# A minibinder for the chromosome partitioning protein ParB

The binder covers a mostly helical surface of ParB from Clostridiales Family XVII. Incertae Sedis. Aromatic and aliphatic side chains lie at the middle of this surface, with charged and polar groups around them. The binder, 84 residues long, meets it mainly with β-strands. All structures and binding changes described here are computed predictions, not experimental observations.

Target sequence, possibly a single domain of the protein: MAKARGLGRGLSSLIPGSADDAVREEPRDGQAVSAVPLNQVSSSPFQPRKHFGSEELQELAQSIRTHGIIQPIVVRPWQEGYQLVAGERRYRAAKLAGLSEVPALIRPLSDPDAMEIALVENLQRRDLNPMEESWAYFKLTQELGWTQEALGERVGKSRSHIANYLRLLNLEHEIQERVADESLSVAHAKFLLSVDSSRRVDLARRCVQEGWTVKELELQAQRDKVKSVEKPTLDVHLAATQEQLSRRFGTKVRVRGDLQNGRIEIPYRSVEELERILEILERESDADTGPFVV

Starting binder: MEPRTFTKTKGDIEVEVTLYPDSLTVEVTDEDGDTEWREYDGLFELDDGTKFAHRSFKDDKGREITVAAEIVGDESKVWISIEN

Folding the sequences together gives this model.
């Protein structure tokens, strides 16, 4: 008896609708694998793969010539043939191996269902790095319109797990590469997201070079933060400017901020000081400067 | 690949994304005509040659802007979200 729910999809929906080209027995369980002509299978529009390593693909093709394909591809009926839903690597390797047919599961799938299967199947690969996983989550949220909560339910992860992986996409490219090659763990990367972006890459480089644990990374980030608070954060050029202005105005001028955004504070303690400061500001200089903000 | 430009307008805000083979730029123009410009160096490349980037940031007025891009062969796709 078939059920019409997600994981409980009925066995009848898995039975191939037609096997009139074959002399084999009719499938009974609805999970029958059928031999499908390769020339009737078109590539998946849902998997963005244009380049495969030619040596790895040739090795797979040679294995297929020797042993056959054990794991079937997944296809859906499409126009006058079939469209690939899952198993792109095996499909391409089978073509290189010169096969005329491949074992396939034929499922009548809508575009959203086919895309879901392709993306979820890709998530279940054991060689998926955390950045590939993060991008797969993003694609599912965008292409299928799933909330992070719904996505977590479908893939067996908490909403917070999904959210954390999605946040990894905001890391600097260099850090993403270190996460992808596993020089940094997801836990390291999660902590680095809490670090100011101006310090993040340097801290990440030191972490990889020194082989820090997450706890050591946290301690080093705290040490850097304390140093920043105790030392002037003012750019060397702005510090020199501050000293020059203090001499010029005869008062302790303070420059706040950085070269892009900031303010200059000129304190005065009497009307005479204010008038002198204004006189200096209103005086023409060698530089062509506009009016000052008072 | 030739650079491609994508634009989204929401209210008085315009976000312009220019997608290069290995980077993207984001230019945000507010109602006063003031612009903020950002460059994201490096698209992450998957083993199959797919390239992607995703960035979220807040502008000077606290609006959250999310930009994502994907390049697959000669095809490209950009997502732009502007939230107050």
């Amino acid at each position: 008896m078939a059920k019409a729910r997600g994981l409980g999809r009925g066995l009848s929906s898995l039975i191939p609708g037609s096997a009139d080209d074959a002399v084999r027995e009719e499938p009974r369980d609805g999970q029958a694998v059928s031999a499908v002509p390769l020339n009737q299978v078109s590539s998946s529009p849902f998997q963005p793969r244009k380049h495969f390593g030619s040596e790895e693909l040739q090795e797979l093709a040679q294995s297929i010539r020797t042993h056959g394909i054990i794991q079937p591809i997944v296809v859906r009926p499409w126009q006058e043939g079939y469209q690939l839903v899952a198993g792109e690597r095996r499909y391409r390797a089978a073509k290189l191996a010169g096969l005329s047919e491949v074992p396939a599961l034929i499922r009548p799938l809508s575009d959203p269902d086919a895309m879901e299967i392709a993306l979820v199947e890709n998530l279940q690969r054991r060689d998926l790095n955390p950045m590939e996983e993060s991008w797969a989550y993003f694609k599912l949220t965008q292409e299928l319109g799933w909330t992070q909560e719904a996505l977590g339910e479908r893939v067996g992860k908490s909403r917070s797990h999904i959210a954390n992986y999605l946040r990894l996409l905001n890391l600097e490219h260099e850090i993403q590469e270190r996460v992808a090659d596993e020089s940094l763990s997801v836990a390291h990367a999660k902590f680095l997201l809490s670090v100011d972006s101006s310090r993040r890459v340097d801290l990440a480089r030191r972490c990889v070079q020194e082989g820090w644990t997450v706890k050591e990374l946290e301690l080093q980030a705290q040490r850097d933060k304390v140093k920043s608070v105790e030392k002037p954060t003012l750019d060397v050029h702005l510090a020199a400017t501050q000293e020059q202005l203090s001499r010029r105005f005869g008062t302790k001028v303070r420059v706040r901020g950085d070269l892009q955004n900031g303010r200059i504070e000129i304190p005065y303690r009497s009307v005479e000081e204010l008038e002198r400061i204004l006189e200096i500001l209103e005086r023409e200089s060698d530089a062509d400067t506009g009016p000052f903000v008072v | 690949m030739e650079p491609r430009t994508f634009t989204k307008t929401k209210g008085d805000i315009e976000v312009e994304v220019t997608l290069y083979p290995d980077s993207l730029t984001v230019e945000v123009t507010d109602e006063d005509g003031d612009t903020e410009w950002r460059e994201y160096d490096g698209l992450f490349e998957l083993d199959d040659g797919t390239k992607f980037a995703h960035r979220s940031f807040k502008d000077d007025k606290g609006r959250e802007i999310t930009v994502a891009a994907e390049i697959v062969g000669d095809e490209s796709k950009v997502w732009i979200s502007i939230e107050n």

Each candidate carries one edit to the parent, the best design up to that point.

## The flanks of the interface

Editing lysine 77 to asparagine is predicted to impair binding severely. In the parent, binder Lys77 forms a salt bridge with target Glu143. Asparagine is shorter and neutral, and the candidate has no reliable binding pose, which suggests that this charge pair helps locate the binder.

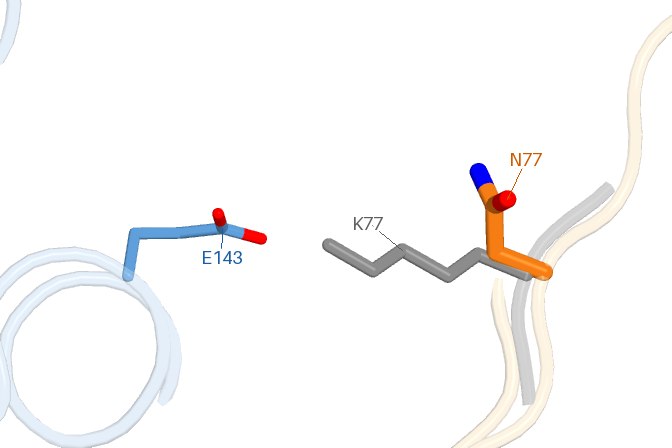
Lysine 77 to asparagine near target Glu143, overlaid on the parent's pose, with the old side chain gray, the new one orange and the target blue. Each close-up shows one of several predicted models, with close polar atoms joined by dashes; some don't hold up in repeat predictions, and the text doesn't count them.

With phenylalanine 44 to leucine, the modelled interaction gets much weaker. Binder Phe44 rests against target Met131, Gln176, Glu177 and Ala180, whereas the leucine candidate cannot be placed with confidence. Leucine is also hydrophobic, so the site probably needs the breadth of a flat ring.

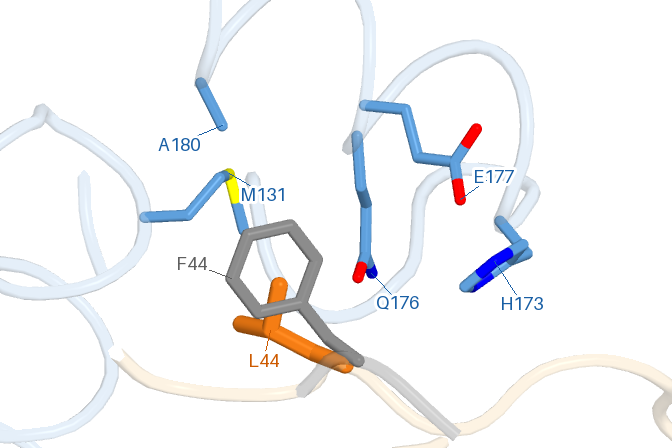
Phenylalanine 44 to leucine, overlaid on the parent's pose, with target Met131, His173, Gln176, Glu177 and Ala180.

Threonine 50 to serine leaves predicted binding essentially unchanged. Neither side chain keeps a lasting contact with the target, so the lost methyl group appears unimportant. The starting design remains the parent.

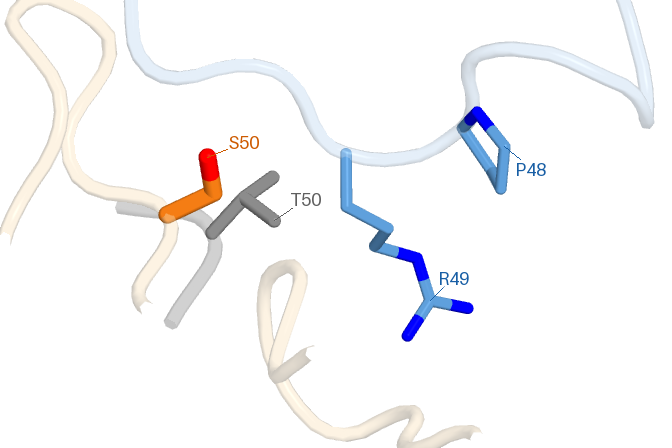
Threonine 50 to serine, with target Pro48 and Arg49.

## The patch around target Phe138 and Leu169

Histidine 54 to alanine is predicted to be advantageous. Binder His54 lies against target Phe138 and Leu169 and hydrogen-bonds to Asn170, while alanine keeps only the Leu169 contact. Elsewhere, binder Asp47 is no longer close to the like-charged target Glu132, and binder Asp48 leaves target Arg49. A small nonpolar group may suit this hydrophobic patch better than a polar ring, and reduced repulsion may also help. The edit is carried forward.

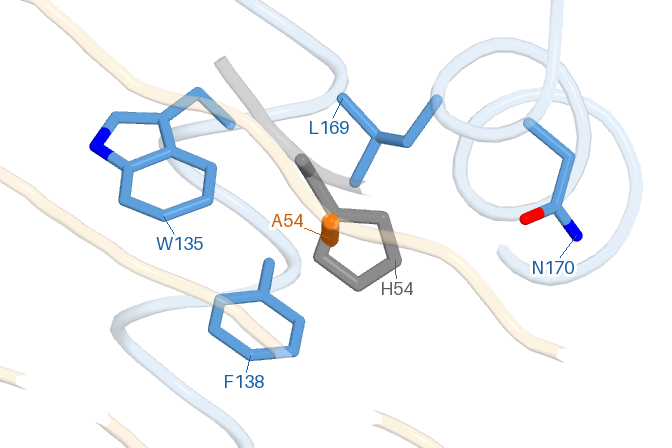
Histidine 54 to alanine, with target Trp135, Phe138, Leu169 and Asn170.

Serine 56 to phenylalanine gives a candidate expected to be a stronger binder. The backbone hydrogen bond to target Asn170 survives, and the new ring adds packing against Phe138, Leu169 and Asn170. Binder Thr66 also comes into contact with Phe138. Fuller burial of the hydrophobic patch is the likely benefit. The parent now carries both Ala54 and Phe56.

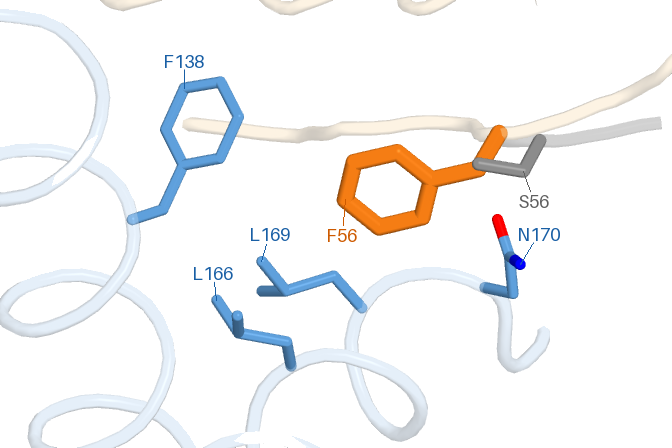
Serine 56 to phenylalanine, with target Phe138, Leu166, Leu169 and Asn170.

## Backbone contacts and nonpolar packing

For aspartate 41 to glutamate, the prediction is a far weaker binder. In the parent, binder Asp41 touches target Glu172 and hydrogen-bonds to the backbone of His173. Glutamate keeps the charge, yet no dependable pose emerges. Its extra methylene may carry the carboxylate past the backbone partner.

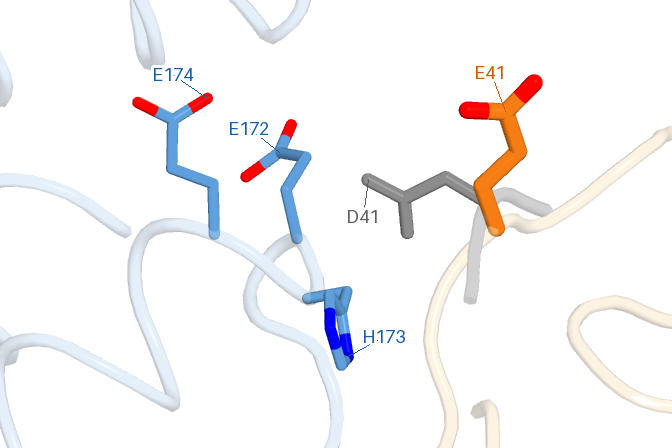
Aspartate 41 to glutamate, overlaid on the parent's pose, with target Glu172, His173 and Glu174.

Alanine 54 to valine is predicted to be highly damaging. Binder Ala54 sits against target Leu169, and with valine the binder's placement becomes uncertain. Size alone is an incomplete explanation, since the larger histidine fits in the starting design. Valine's branching next to the backbone may be the problem, particularly now that Phe56 shares the patch. Alanine stays.

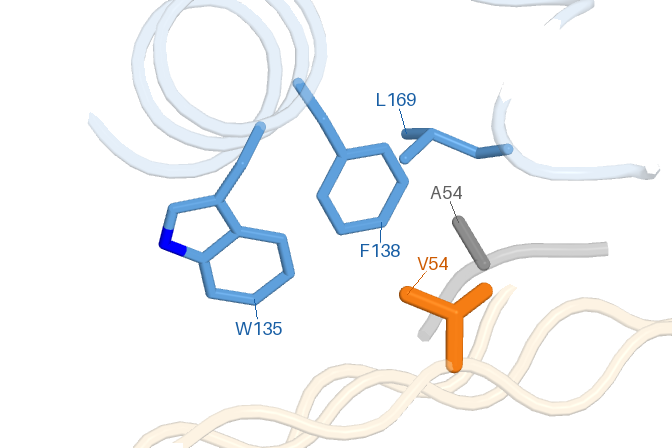
Alanine 54 to valine, with target Trp135, Phe138 and Leu169.

## The rim near target Glu132 and Lys50

The modelled interaction gets stronger with leucine 46 to alanine. Both side chains touch target Glu132, but the adjoining binder loop changes its contacts. Binder Asp47 gains a backbone hydrogen bond to Glu132, although their negative charges are close again. Binder Asp48 trades target Lys50 and His51 for Arg49. The smaller side chain plausibly lets the loop settle into a better position. Ala46 joins the parent.

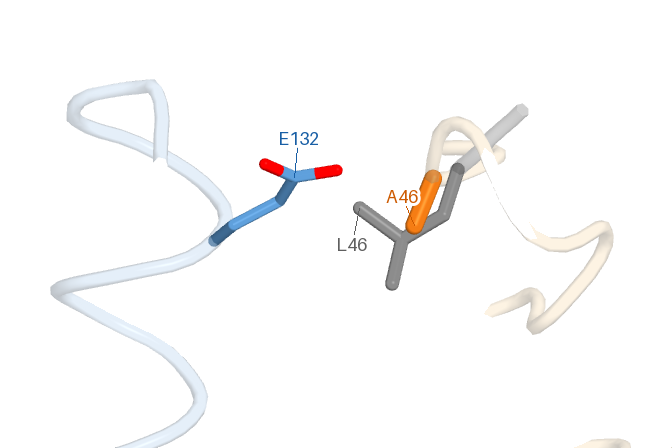
Leucine 46 to alanine, with target Glu132.

Valine 72 to threonine is predicted to be tolerated, with no clear gain. These similarly shaped residues both touch target Lys50, so this edge position seems indifferent to a hydroxyl. Binder Arg55 loses its packing with target Asn170 at no evident cost. The parent keeps valine.

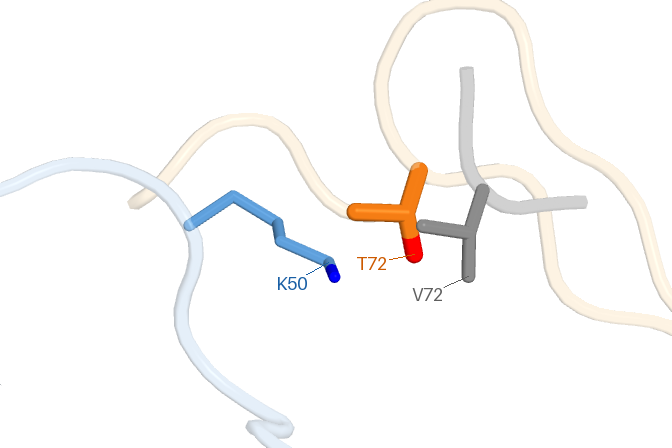
Valine 72 to threonine, with target Lys50.

## The margin by the target's strands

Changing tryptophan 37 to histidine makes little difference to predicted binding. Binder Trp37 rests on target Gly262, while histidine finds no regular partner. The pose shifts, and binder Asp48 forms a salt bridge with target Arg49. Either the tryptophan contributes little or the new charge pair offsets its loss. The edit is not kept.

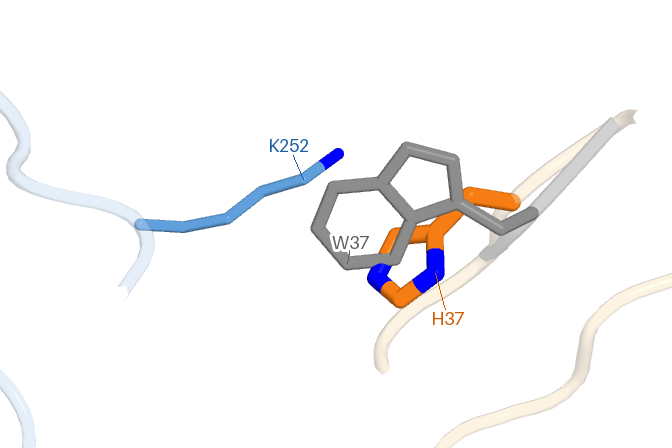
Tryptophan 37 to histidine, with the parent binder overlaid on the new pose and target Lys252 shown.

After threonine 35 to isoleucine, the modelled interaction is about as strong as before. Binder Thr35 only grazes target Arg263, and isoleucine makes no persistent contact, so its added hydrophobicity apparently goes unused. The packing of binder Arg55 on target Asn170 again disappears. The parent is unchanged.

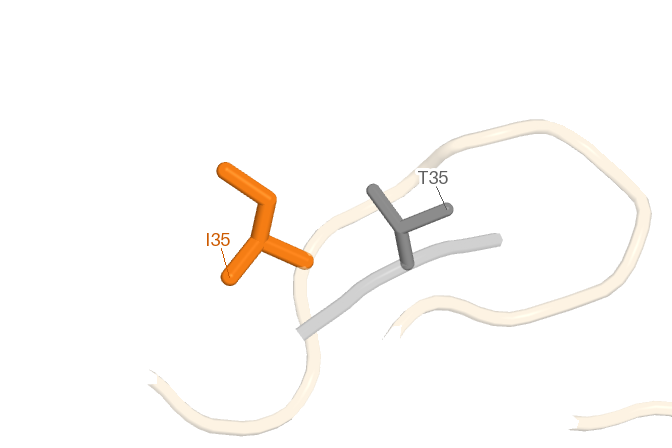
Threonine 35 to isoleucine, with no target residue close enough to draw.

## Beside the central patch and in the loop

Alanine 53 to serine is predicted to be neutral. Either residue merely brushes target Trp135, probably too lightly for the hydroxyl to matter. Here too, binder Arg55 stops packing on target Asn170. Alanine is retained.

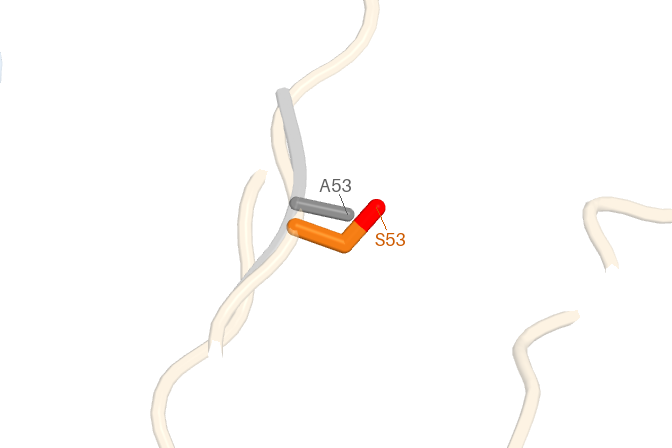
Alanine 53 to serine, with no target residue close enough to draw.

The candidate with aspartate 48 to serine is expected to bind about as well as the parent. Binder Asp48 leans on target Arg49, whereas serine only skims Arg49, Lys50 and His51. A negative charge therefore seems optional here, despite the basic neighbours. The edit is not adopted.

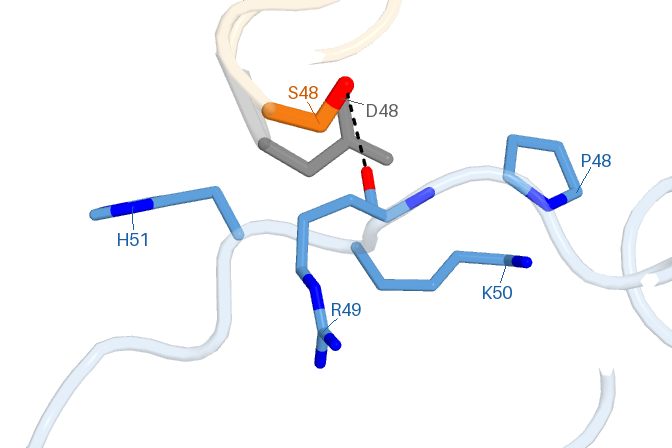
Aspartate 48 to serine, with target Pro48, Arg49, Lys50 and His51.

Arginine 55 to threonine is predicted to impair binding greatly. Binder Arg55 hydrogen-bonds to the backbone of target Leu169 and lies along Asn170. Threonine bonds to Asn170 instead, and the pose shifts. Binder Asp48 loses target Arg49, and binder Trp79 loses its hydrogen bond to target Glu143. Since other candidates shed the Asn170 packing harmlessly, arginine's reach to the Leu169 backbone is probably what matters.

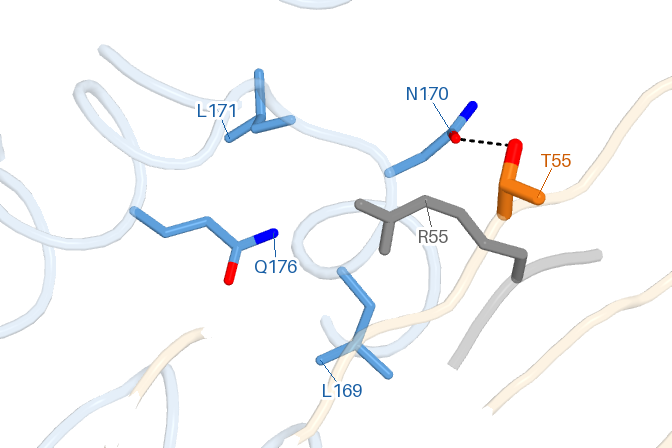
Arginine 55 to threonine, with target Leu169, Asn170, Leu171 and Gln176.

## What this surface of ParB asks of a binder

The best design combines histidine 54 to alanine, serine 56 to phenylalanine and leucine 46 to alanine. It has a confidently modelled interface and is expected to be a much stronger binder than the starting design.

Its sequence: MEPRTFTKTKGDIEVEVTLYPDSLTVEVTDEDGDTEWREYDGLFEADDGTKFAARFFKDDKGREITVAAEIVGDESKVWISIEN

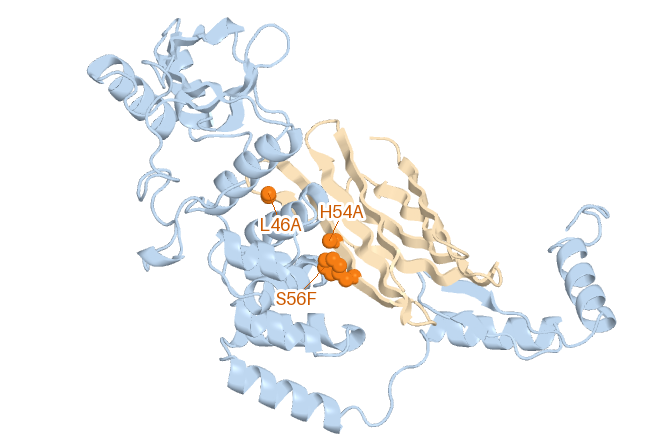
The whole final complex, with the target pale blue, the binder pale orange and the side chains that differ from the start as orange spheres.

The predictions favor covering target Trp135, Phe138 and Leu169 with a mix of rings and small side chains: phenylalanine at binder position 56 beside alanine at 54. Binder Phe52, Ala68 and Trp79 also pack here, and Glu70 pairs with target Lys139, though no edit tests these. They also favor an aromatic ring at binder position 44, against target Met131, Gln176 and Ala180, and a small residue at 46, beside target Glu132.

Among polar groups, the predictions favor charge and the proper reach: binder Lys77 for target Glu143, Arg55 for the backbone of target Leu169, and Asp41 near the backbone of target His173. Binder positions 35, 37, 48, 50, 53 and 72 accept the substitutions tried without predicted benefit. The changes to avoid are shortening the basic side chains at 55 and 77, lengthening the acid at 41, removing the ring at 44 and placing a β-branched residue such as valine at 54.